# Antibody variants against a DUF3764 domain-containing protein

The most distinctive residue of the site was a helical glutamate, surrounded in the starting model by two arginines, two histidines and a tyrosine from an antibody Fv. It belonged to the target, a DUF3764 domain-containing protein from a Gammaproteobacteria bacterium. All structures and binding outcomes here were computed, and none came from an assay.

Target: MTKVIVRVEVEDVEHWKRGFVTHAELFLKQAVTLVYWGVGEENKLAACFETTDIDAFMEVMASPDTAEAMADDGIIEESVEVYVADTIFDPNS

Starting design: VH: QVQLVQSGAEVKKPGSSVKVSCKASGGTLTGDYMHWVRQAPGQGLEWIGRIDRKKGKANYNQKFKGRATITADKSTSTAYMELSSLRSEDTAVYYCARLPGYFTGALQYWGQGTLVTVSS VL: QIQLTQSPSSLSASVGDRVTITCSASSSSNQFYWYQQKPGKAPKAWIYYVSFLASGVPSRFSGSGSGTDYTLTISSLQPEDFATYYCQQHGSNSRTFGGGTKVEIK

Computed backbone of the complex, before any changes:
Amino acid sequence: MTKVIVRVEVEDVEHWKRGFVTHAELFLKQAVTLVYWGVGEENKLAACFETTDIDAFMEVMASPDTAEAMADDGIIEESVEVYVADTIFDPNS
Amino acid sequence: QVQLVQSGAEVKKPGSSVKVSCKASGGTLTGDYMHWVRQAPGQGLEWIGRIDRKKGKANYNQKFKGRATITADKSTSTAYMELSSLRSEDTAVYYCARLPGYFTGALQYWGQGTLVTVSS
Amino acid sequence: QIQLTQSPSSLSASVGDRVTITCSASSSSNQFYWYQQKPGKAPKAWIYYVSFLASGVPSRFSGSGSGTDYTLTISSLQPEDFATYYCQQHGSNSRTFGGGTKVEIK
Repeated sequence: MTKVIVRVEVEDVEHWKRGFVTHAELFLKQAVTLVYWGVGEENKLAACFETTDIDAFMEVMASPDTAEAMADDGIIEESVEVYVADTIFDPNS
Repeated sequence: QVQLVQSGAEVKKPGSSVKVSCKASGGTLTGDYMHWVRQAPGQGLEWIGRIDRKKGKANYNQKFKGRATITADKSTSTAYMELSSLRSEDTAVYYCARLPGYFTGALQYWGQGTLVTVSS
Repeated sequence: QIQLTQSPSSLSASVGDRVTITCSASSSSNQFYWYQQKPGKAPKAWIYYVSFLASGVPSRFSGSGSGTDYTLTISSLQPEDFATYYCQQHGSNSRTFGGGTKVEIK
């Protein structure tokens, strides 16, 4: 189980939300079992994905279909940041 | 199949300017940024800057001191990099480059390069 | 301003050798990439986000690192791997290449 945090800036949050809910087929190919996201200030978003197959996740994310989906959702290309977290630190353990 | 095709080699005198073009064709190019990178003979790669073609906003490597101007023409799918006040040390191959999509972050599509030679 | 110190600037190695190239950044970021360039050709993206191989890159290549220190490793060098390798880091409004490492035949 791998967590992937993706931070992006979008042109319009409401437009992005409408597009994001249409990507279930991509998430299945990415072996995504869970996704959370939140909106910060100035159209900045963070999504946390859980995947059982990080190599499939990254391969699909690099695909033309994903690129088209991200463009349609209004993601600003050079704002994309990706963090792959194999280890979760709990400061209370 | 995505191709970035650049204008031909140029020979310039010191103090003049050069404008290199880069046209995208073939395949689907999603995303709005075009990057410029140069490489002097026998030297490493040097990022010059980029342009957001949608907003028309460019960002530059500080080294170029306002000598570089990056522009784009959406109607022709062409980007331009102009370098002014040329010196002999500006002799280099100039590349345009793009990401294959939004996620990978690396510059995977490169033009063939344009040799700019600055000599008296 | 991101600064990248790539080392060594060149190395000589034999087919089958393990080769390690390092890149030290002035700031931490997973927005970190490697490129391969052969003479007379444009660079090729090789590794993205520290450790993920680009399509078609052989599994003998690996990337690792965190914080400010990053490594490209070739586990068993092959004839087609003789090239110059560049690291790159993406900052908020800029990108910076390392100085390059030329891998030559011994």

Numbering is sequential along each chain. Antibody residues are marked VH or VL, and unmarked residues are the target's. That glutamate, Glu78, and its neighbor Glu77 formed the acidic part of the site, while Ile54, Met58, Met61, Val82 and Val84 offered a hydrophobic surface. Each variant was compared with the baseline, the best design up to that point.

## VH Gly101Arg/Tyr102Leu

In CDR-H3, VH Gly101 grazed Ala67 and Glu77, while VH Tyr102 lay against Met70, Ala71, Ile75, Ile76 and Glu77. Together the replacements seemed to diminish predicted affinity sharply, and they were dropped. No reliable complex emerged. Crowding at the glycine and loss of the aromatic ring were both plausible causes.

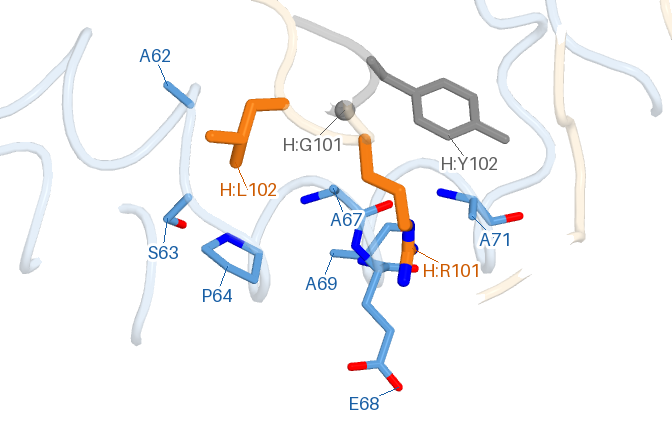
VH Gly101Arg/Tyr102Leu laid onto the earlier pose near Ala67 and Ala71, with old side chains gray, new ones orange and target residues blue. The close-ups each come from a single predicted structure, whose polar contacts are dashed; a bond that most other predictions lack is treated as absent in the text.

## VH Gly105Gln

VH Gly105, in CDR-H3, had no consistent contact with the target. The computed effect of glutamine on binding was about nil, so the baseline stood. The new residue hydrogen-bonded to the Glu77 backbone, but VL His90 lost its bond to Glu78, and VH Lys55 took over the Glu11 salt bridge from VH Lys54. The gains and losses may have cancelled.

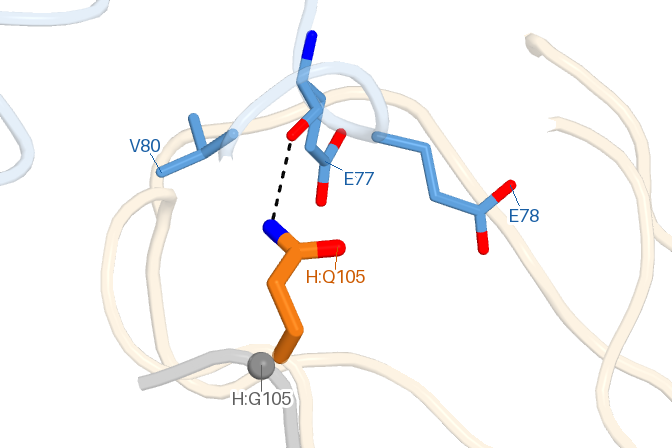
VH Gly105Gln with Glu77, Glu78 and Val80.

## VH Leu99Phe

VH Leu99, in CDR-H3, only brushed Glu77. The predicted verdict on phenylalanine: strongly destabilizing for binding, and not kept. The variant could not be placed with confidence, perhaps because a rigid ring needed more room than was available beside the glutamates.

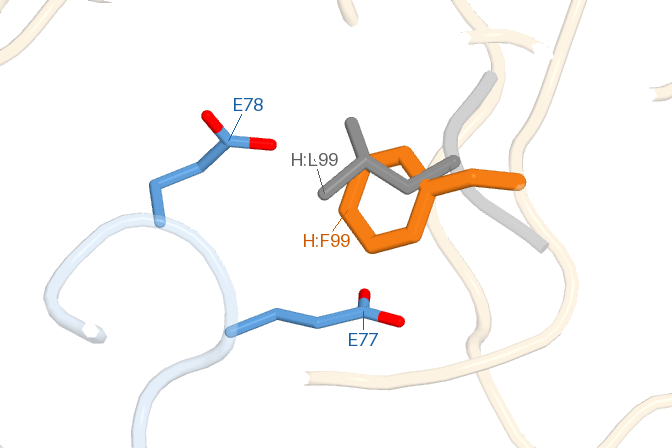
VH Leu99Phe beside Glu77 and Glu78.

## VL Asn30Ser/Tyr49His

VL Asn30 in CDR-L1 rested on Tyr83, and VL Tyr49 in CDR-L2 on Val82. The modelled interaction benefited from the pair, which entered the baseline. Both contacts survived and VL His49 also reached Met58, while VH Thr30 left Ala67. The smaller ring may have fitted the hydrophobic surface better, but neither replacement was tried alone.

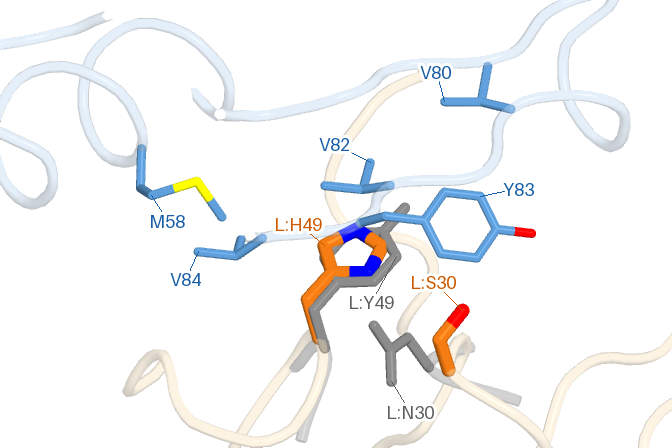
VL Asn30Ser/Tyr49His with Met58, Val82 and Tyr83.

## VH Gly105Gln on the VL Asn30Ser/Tyr49His baseline

VH Gly105 still had no lasting partner on the target. As I read the prediction, glutamine was this time a large loss for binding, and glycine stayed. There was no trustworthy pose, and the contacts did not explain the difference from the earlier attempt.

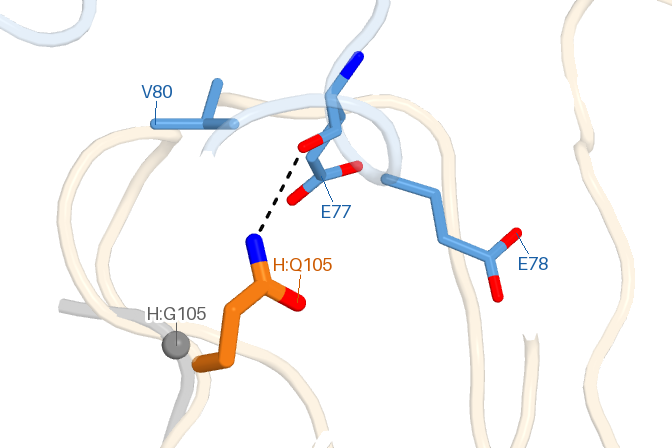
VH Gly105Gln near Glu77, Glu78 and Val80.

## VH Gly31Glu/His35Trp

In CDR-H1, VH Gly31 lightly touched Glu77 and VH His35 hydrogen-bonded to Glu78. When both were replaced, predicted binding declined steeply, and the pair was discarded. No dependable pose remained. The added carboxylate could have repelled the target's glutamates, or tryptophan could have crowded Glu78 while removing a hydrogen bond.

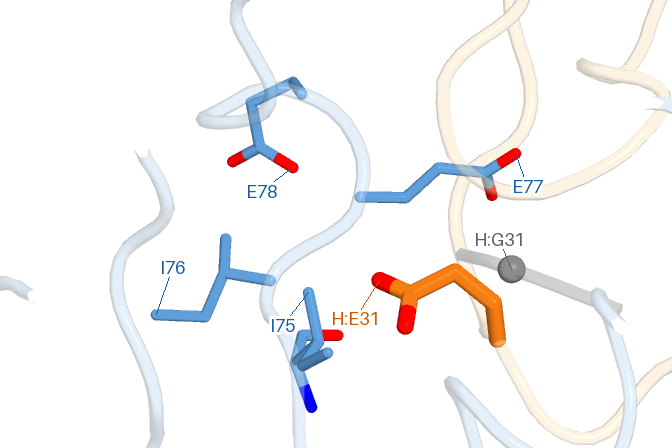
VH Gly31Glu with Ile75, Ile76, Glu77 and Glu78.

## VH Phe103Met/VL Gln31Phe

VH Phe103 in CDR-H3 sat against Met58, Met61 and Val82. VL Gln31 in CDR-L1 touched Glu81 and hydrogen-bonded to the Val82 backbone. The double replacement appeared to cut predicted affinity greatly and was rejected. Its placement was uncertain. A phenylalanine side chain cannot make glutamine's hydrogen bond, and methionine lacks a flat packing face, so either change might have been responsible.

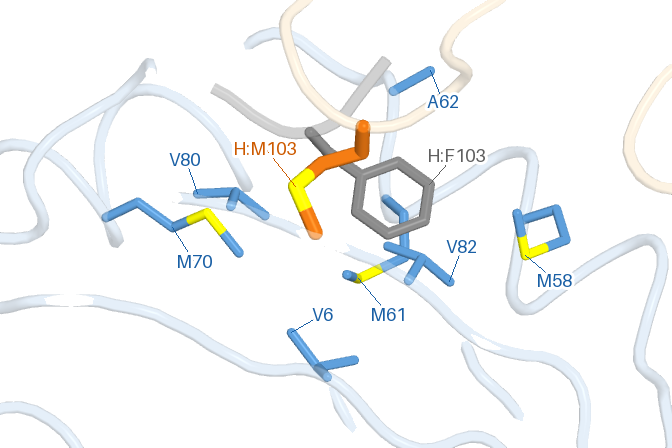
VH Phe103Met among Met58, Met61, Met70 and Val82.

## VH Gly101Ile

VH Gly101 made only glancing contact with Ala67 and Glu77. The computed effect of isoleucine on binding was very unfavorable, and glycine was retained. As with the variant carrying arginine here, no credible complex formed. The loop probably needed either glycine's small size or its backbone freedom.

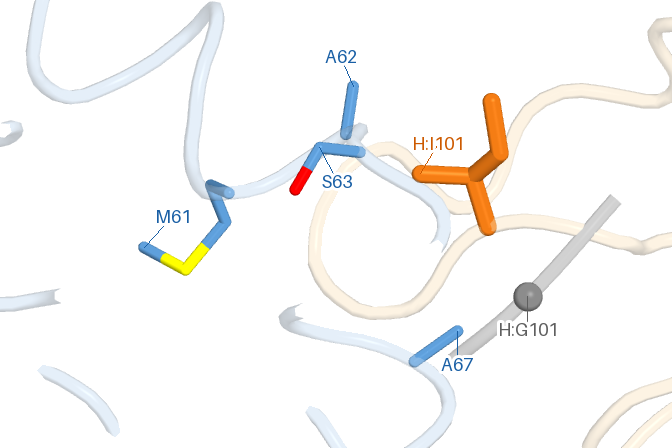
VH Gly101Ile with Met61, Ala62, Ser63 and Ala67.

## VH Phe103Ile

The ring of VH Phe103 covered Met58, Met61 and Val82. The predicted verdict on isoleucine: destabilizing for binding, and not adopted. It kept Met61 and Val82 but exchanged Met58 for Met70, and VH Tyr33 gained a hydrogen bond to the Glu77 backbone. Hydrophobicity alone was apparently insufficient, since the shorter, branched side chain likely filled this patch less well.

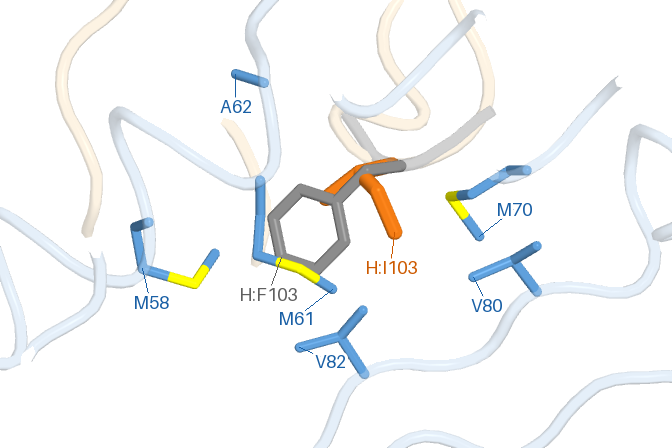
VH Phe103Ile with Met58, Met61, Met70 and Val82.

## VH Tyr102Arg

In this baseline, VH Tyr102 spanned Ala67, Met70, Ala71, Ile75, Ile76 and Glu77. The modelled interaction suffered with arginine, so tyrosine stayed. Arginine lay instead against Ala62 and Pro64, hydrogen-bonding to the Ala62 backbone and, through its own backbone, to Glu77.

Nearby, VH Leu99 met both glutamates and the VH Gly101 backbone bonded to Glu77. However, VH Asp32 and VH Tyr33 lost their backbone bonds to Glu77, and the latter also stopped packing against it. The new contacts presumably did not repay the loss of aromatic packing and of the CDR-H1 hold.

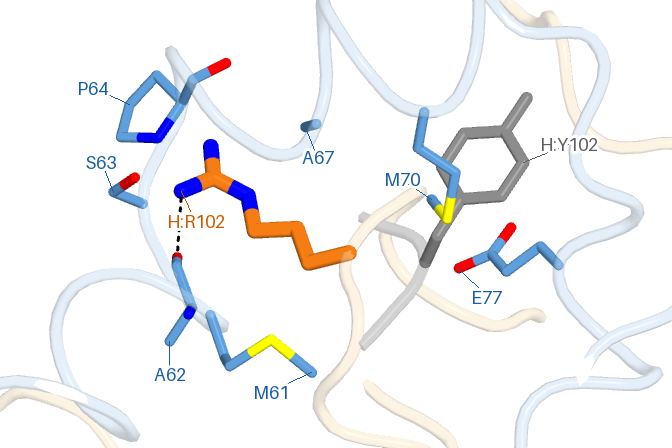
VH Tyr102Arg with Ala62, Pro64, Ala67, Met70 and Glu77.

## VL Phe52Asp

VL Phe52, in CDR-L2, nestled against Ile54, Met58 and Val84. To my eye, the prediction made aspartate a major loss for binding, and it went no further. No convincing pose was found. A carboxylate is costly to bury among nonpolar side chains, and nearby Asp55 may have added repulsion.

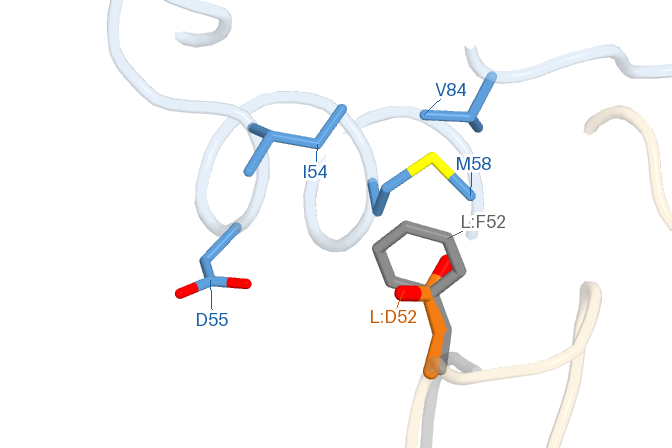
VL Phe52Asp laid onto the earlier pose, with Ile54, Asp55, Met58 and Val84.

## VH Tyr33Lys/VL His49Trp

VH Tyr33 in CDR-H1 lay across both glutamates and bonded to Glu77 through its backbone, while VL His49 touched Met58 and Val82. When the replacements were introduced, predicted binding fell far below the baseline, which was kept. The pose was unresolved. Lysine's complementary charge may have been a poor substitute for a ring, or tryptophan may have been too large.

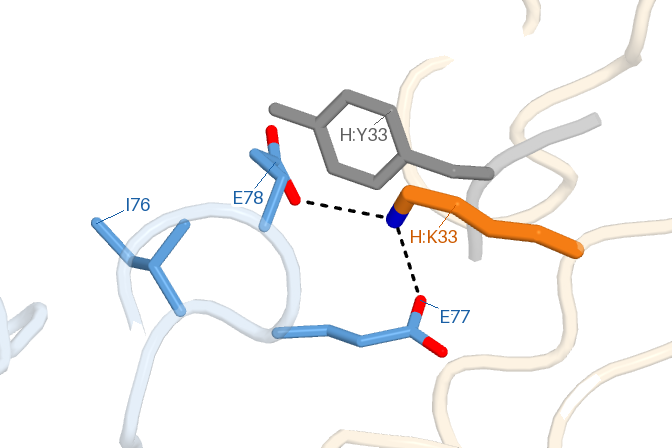
VH Tyr33Lys beside Ile76, Glu77 and Glu78.

## VL Arg95Ile

VL Arg95, in CDR-L3, formed a salt bridge with Glu78. Isoleucine seemed to weaken predicted affinity severely and was set aside. The model gave no reliable arrangement. Most likely, the enclosed carboxylate needed this positive partner to offset its removal from water.

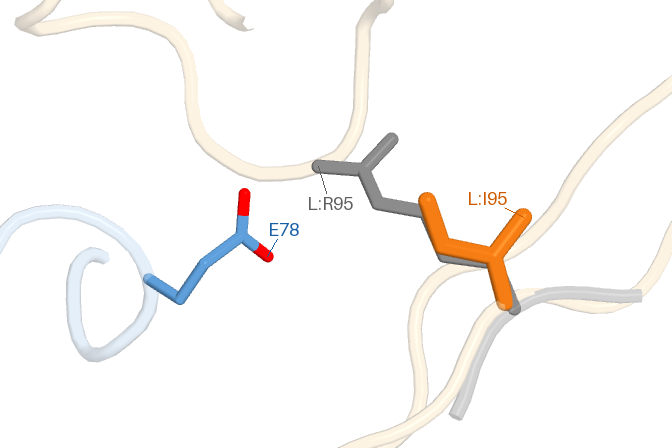
VL Arg95Ile laid onto the earlier pose beside Glu78.

## VL His90Lys

VL His90, also in CDR-L3, pressed against Glu78 and hydrogen-bonded to it. The computed effect of lysine on binding was favorable, and it joined the baseline. Lysine bonded to the Val80 backbone instead, while VH His35 gained packing against Glu78. Its longer reach probably helped. Positive charge may also have suited this acidic region, although no new salt bridge appeared.

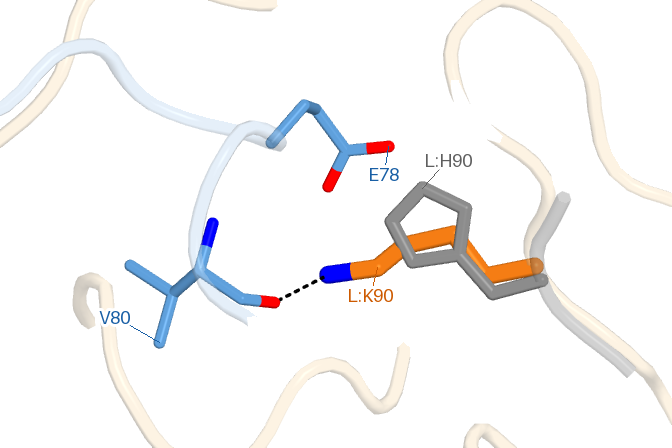
VL His90Lys with Glu78 and Val80.

## VH Gly105Gln on the VL His90Lys baseline

VH Gly105 again lacked a regular target contact. The predicted verdict on glutamine: stabilizing for binding, and carried forward. It hydrogen-bonded to the Glu77 backbone and leaned on Val80. VL Lys90 added a bond to the Glu78 backbone, VH Leu99 settled against Glu77, VH Tyr102 gained Ala67 but lost Ile76, and VL His49 left Met58.

On the starting design, glutamine had come at the cost of the VL His90 hydrogen bond, whereas here the lysine gained one. That suggested the two replacements worked together.

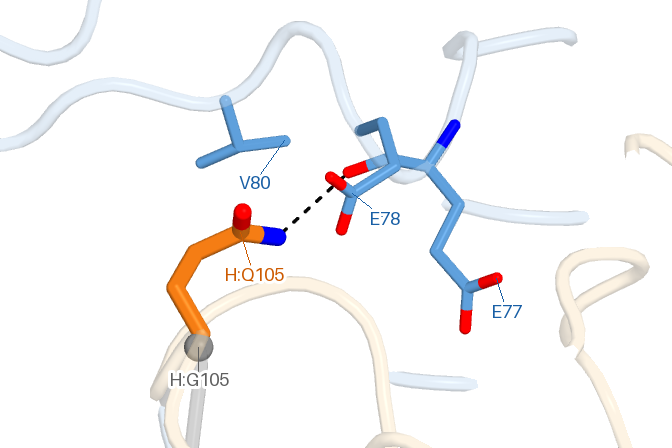
VH Gly105Gln alongside Glu77, Glu78 and Val80.

## The design with VH Gly105Gln and VL Asn30Ser/Tyr49His/His90Lys

The best design carried these four replacements. Its predicted binding ranked far above that of the start, and its interface was modelled with confidence.

Final design: VH: QVQLVQSGAEVKKPGSSVKVSCKASGGTLTGDYMHWVRQAPGQGLEWIGRIDRKKGKANYNQKFKGRATITADKSTSTAYMELSSLRSEDTAVYYCARLPGYFTQALQYWGQGTLVTVSS VL: QIQLTQSPSSLSASVGDRVTITCSASSSSSQFYWYQQKPGKAPKAWIYHVSFLASGVPSRFSGSGSGTDYTLTISSLQPEDFATYYCQQKGSNSRTFGGGTKVEIK

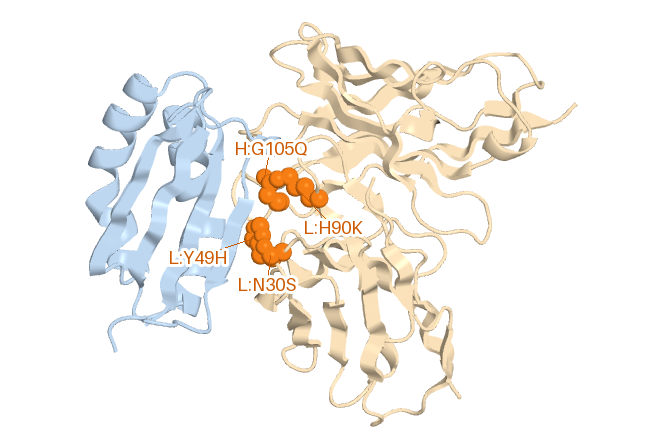
The whole final complex, with the target pale blue, the binder pale orange and side chains that differ from the start as orange spheres.

## What the predictions favored

Around Glu78, the predictions favored positive charge and hydrogen-bond donors. VL Arg95 and VH Arg50 supplied salt bridges, supported by VH His35 and VH Tyr33, although of these only VL Arg95 was replaced alone. The CDR-H1 backbone held Glu77. Long polar side chains, VL Lys90 and VH Gln105, reached the target backbone at Glu77, Glu78 and Val80, with the glutamine helping only once the lysine was present.

On the nonpolar surfaces, aromatic rings were preferred: VH Tyr102 against Met70 and Ala71, VH Phe103 against Met58, Met61 and Val82, and VL Phe52 against Ile54, Met58 and Val84. Along the strand from Glu81 to Tyr83, VL Gln31 kept its hydrogen bond to the backbone, and VL Ser30 and VL His49 were favored as a pair.

The changes to avoid were added bulk at VH Gly101 or VH Leu99, charge in place of VH Tyr102 or VL Phe52, a smaller aliphatic residue at VH Phe103, and removal of the VL Arg95 salt bridge.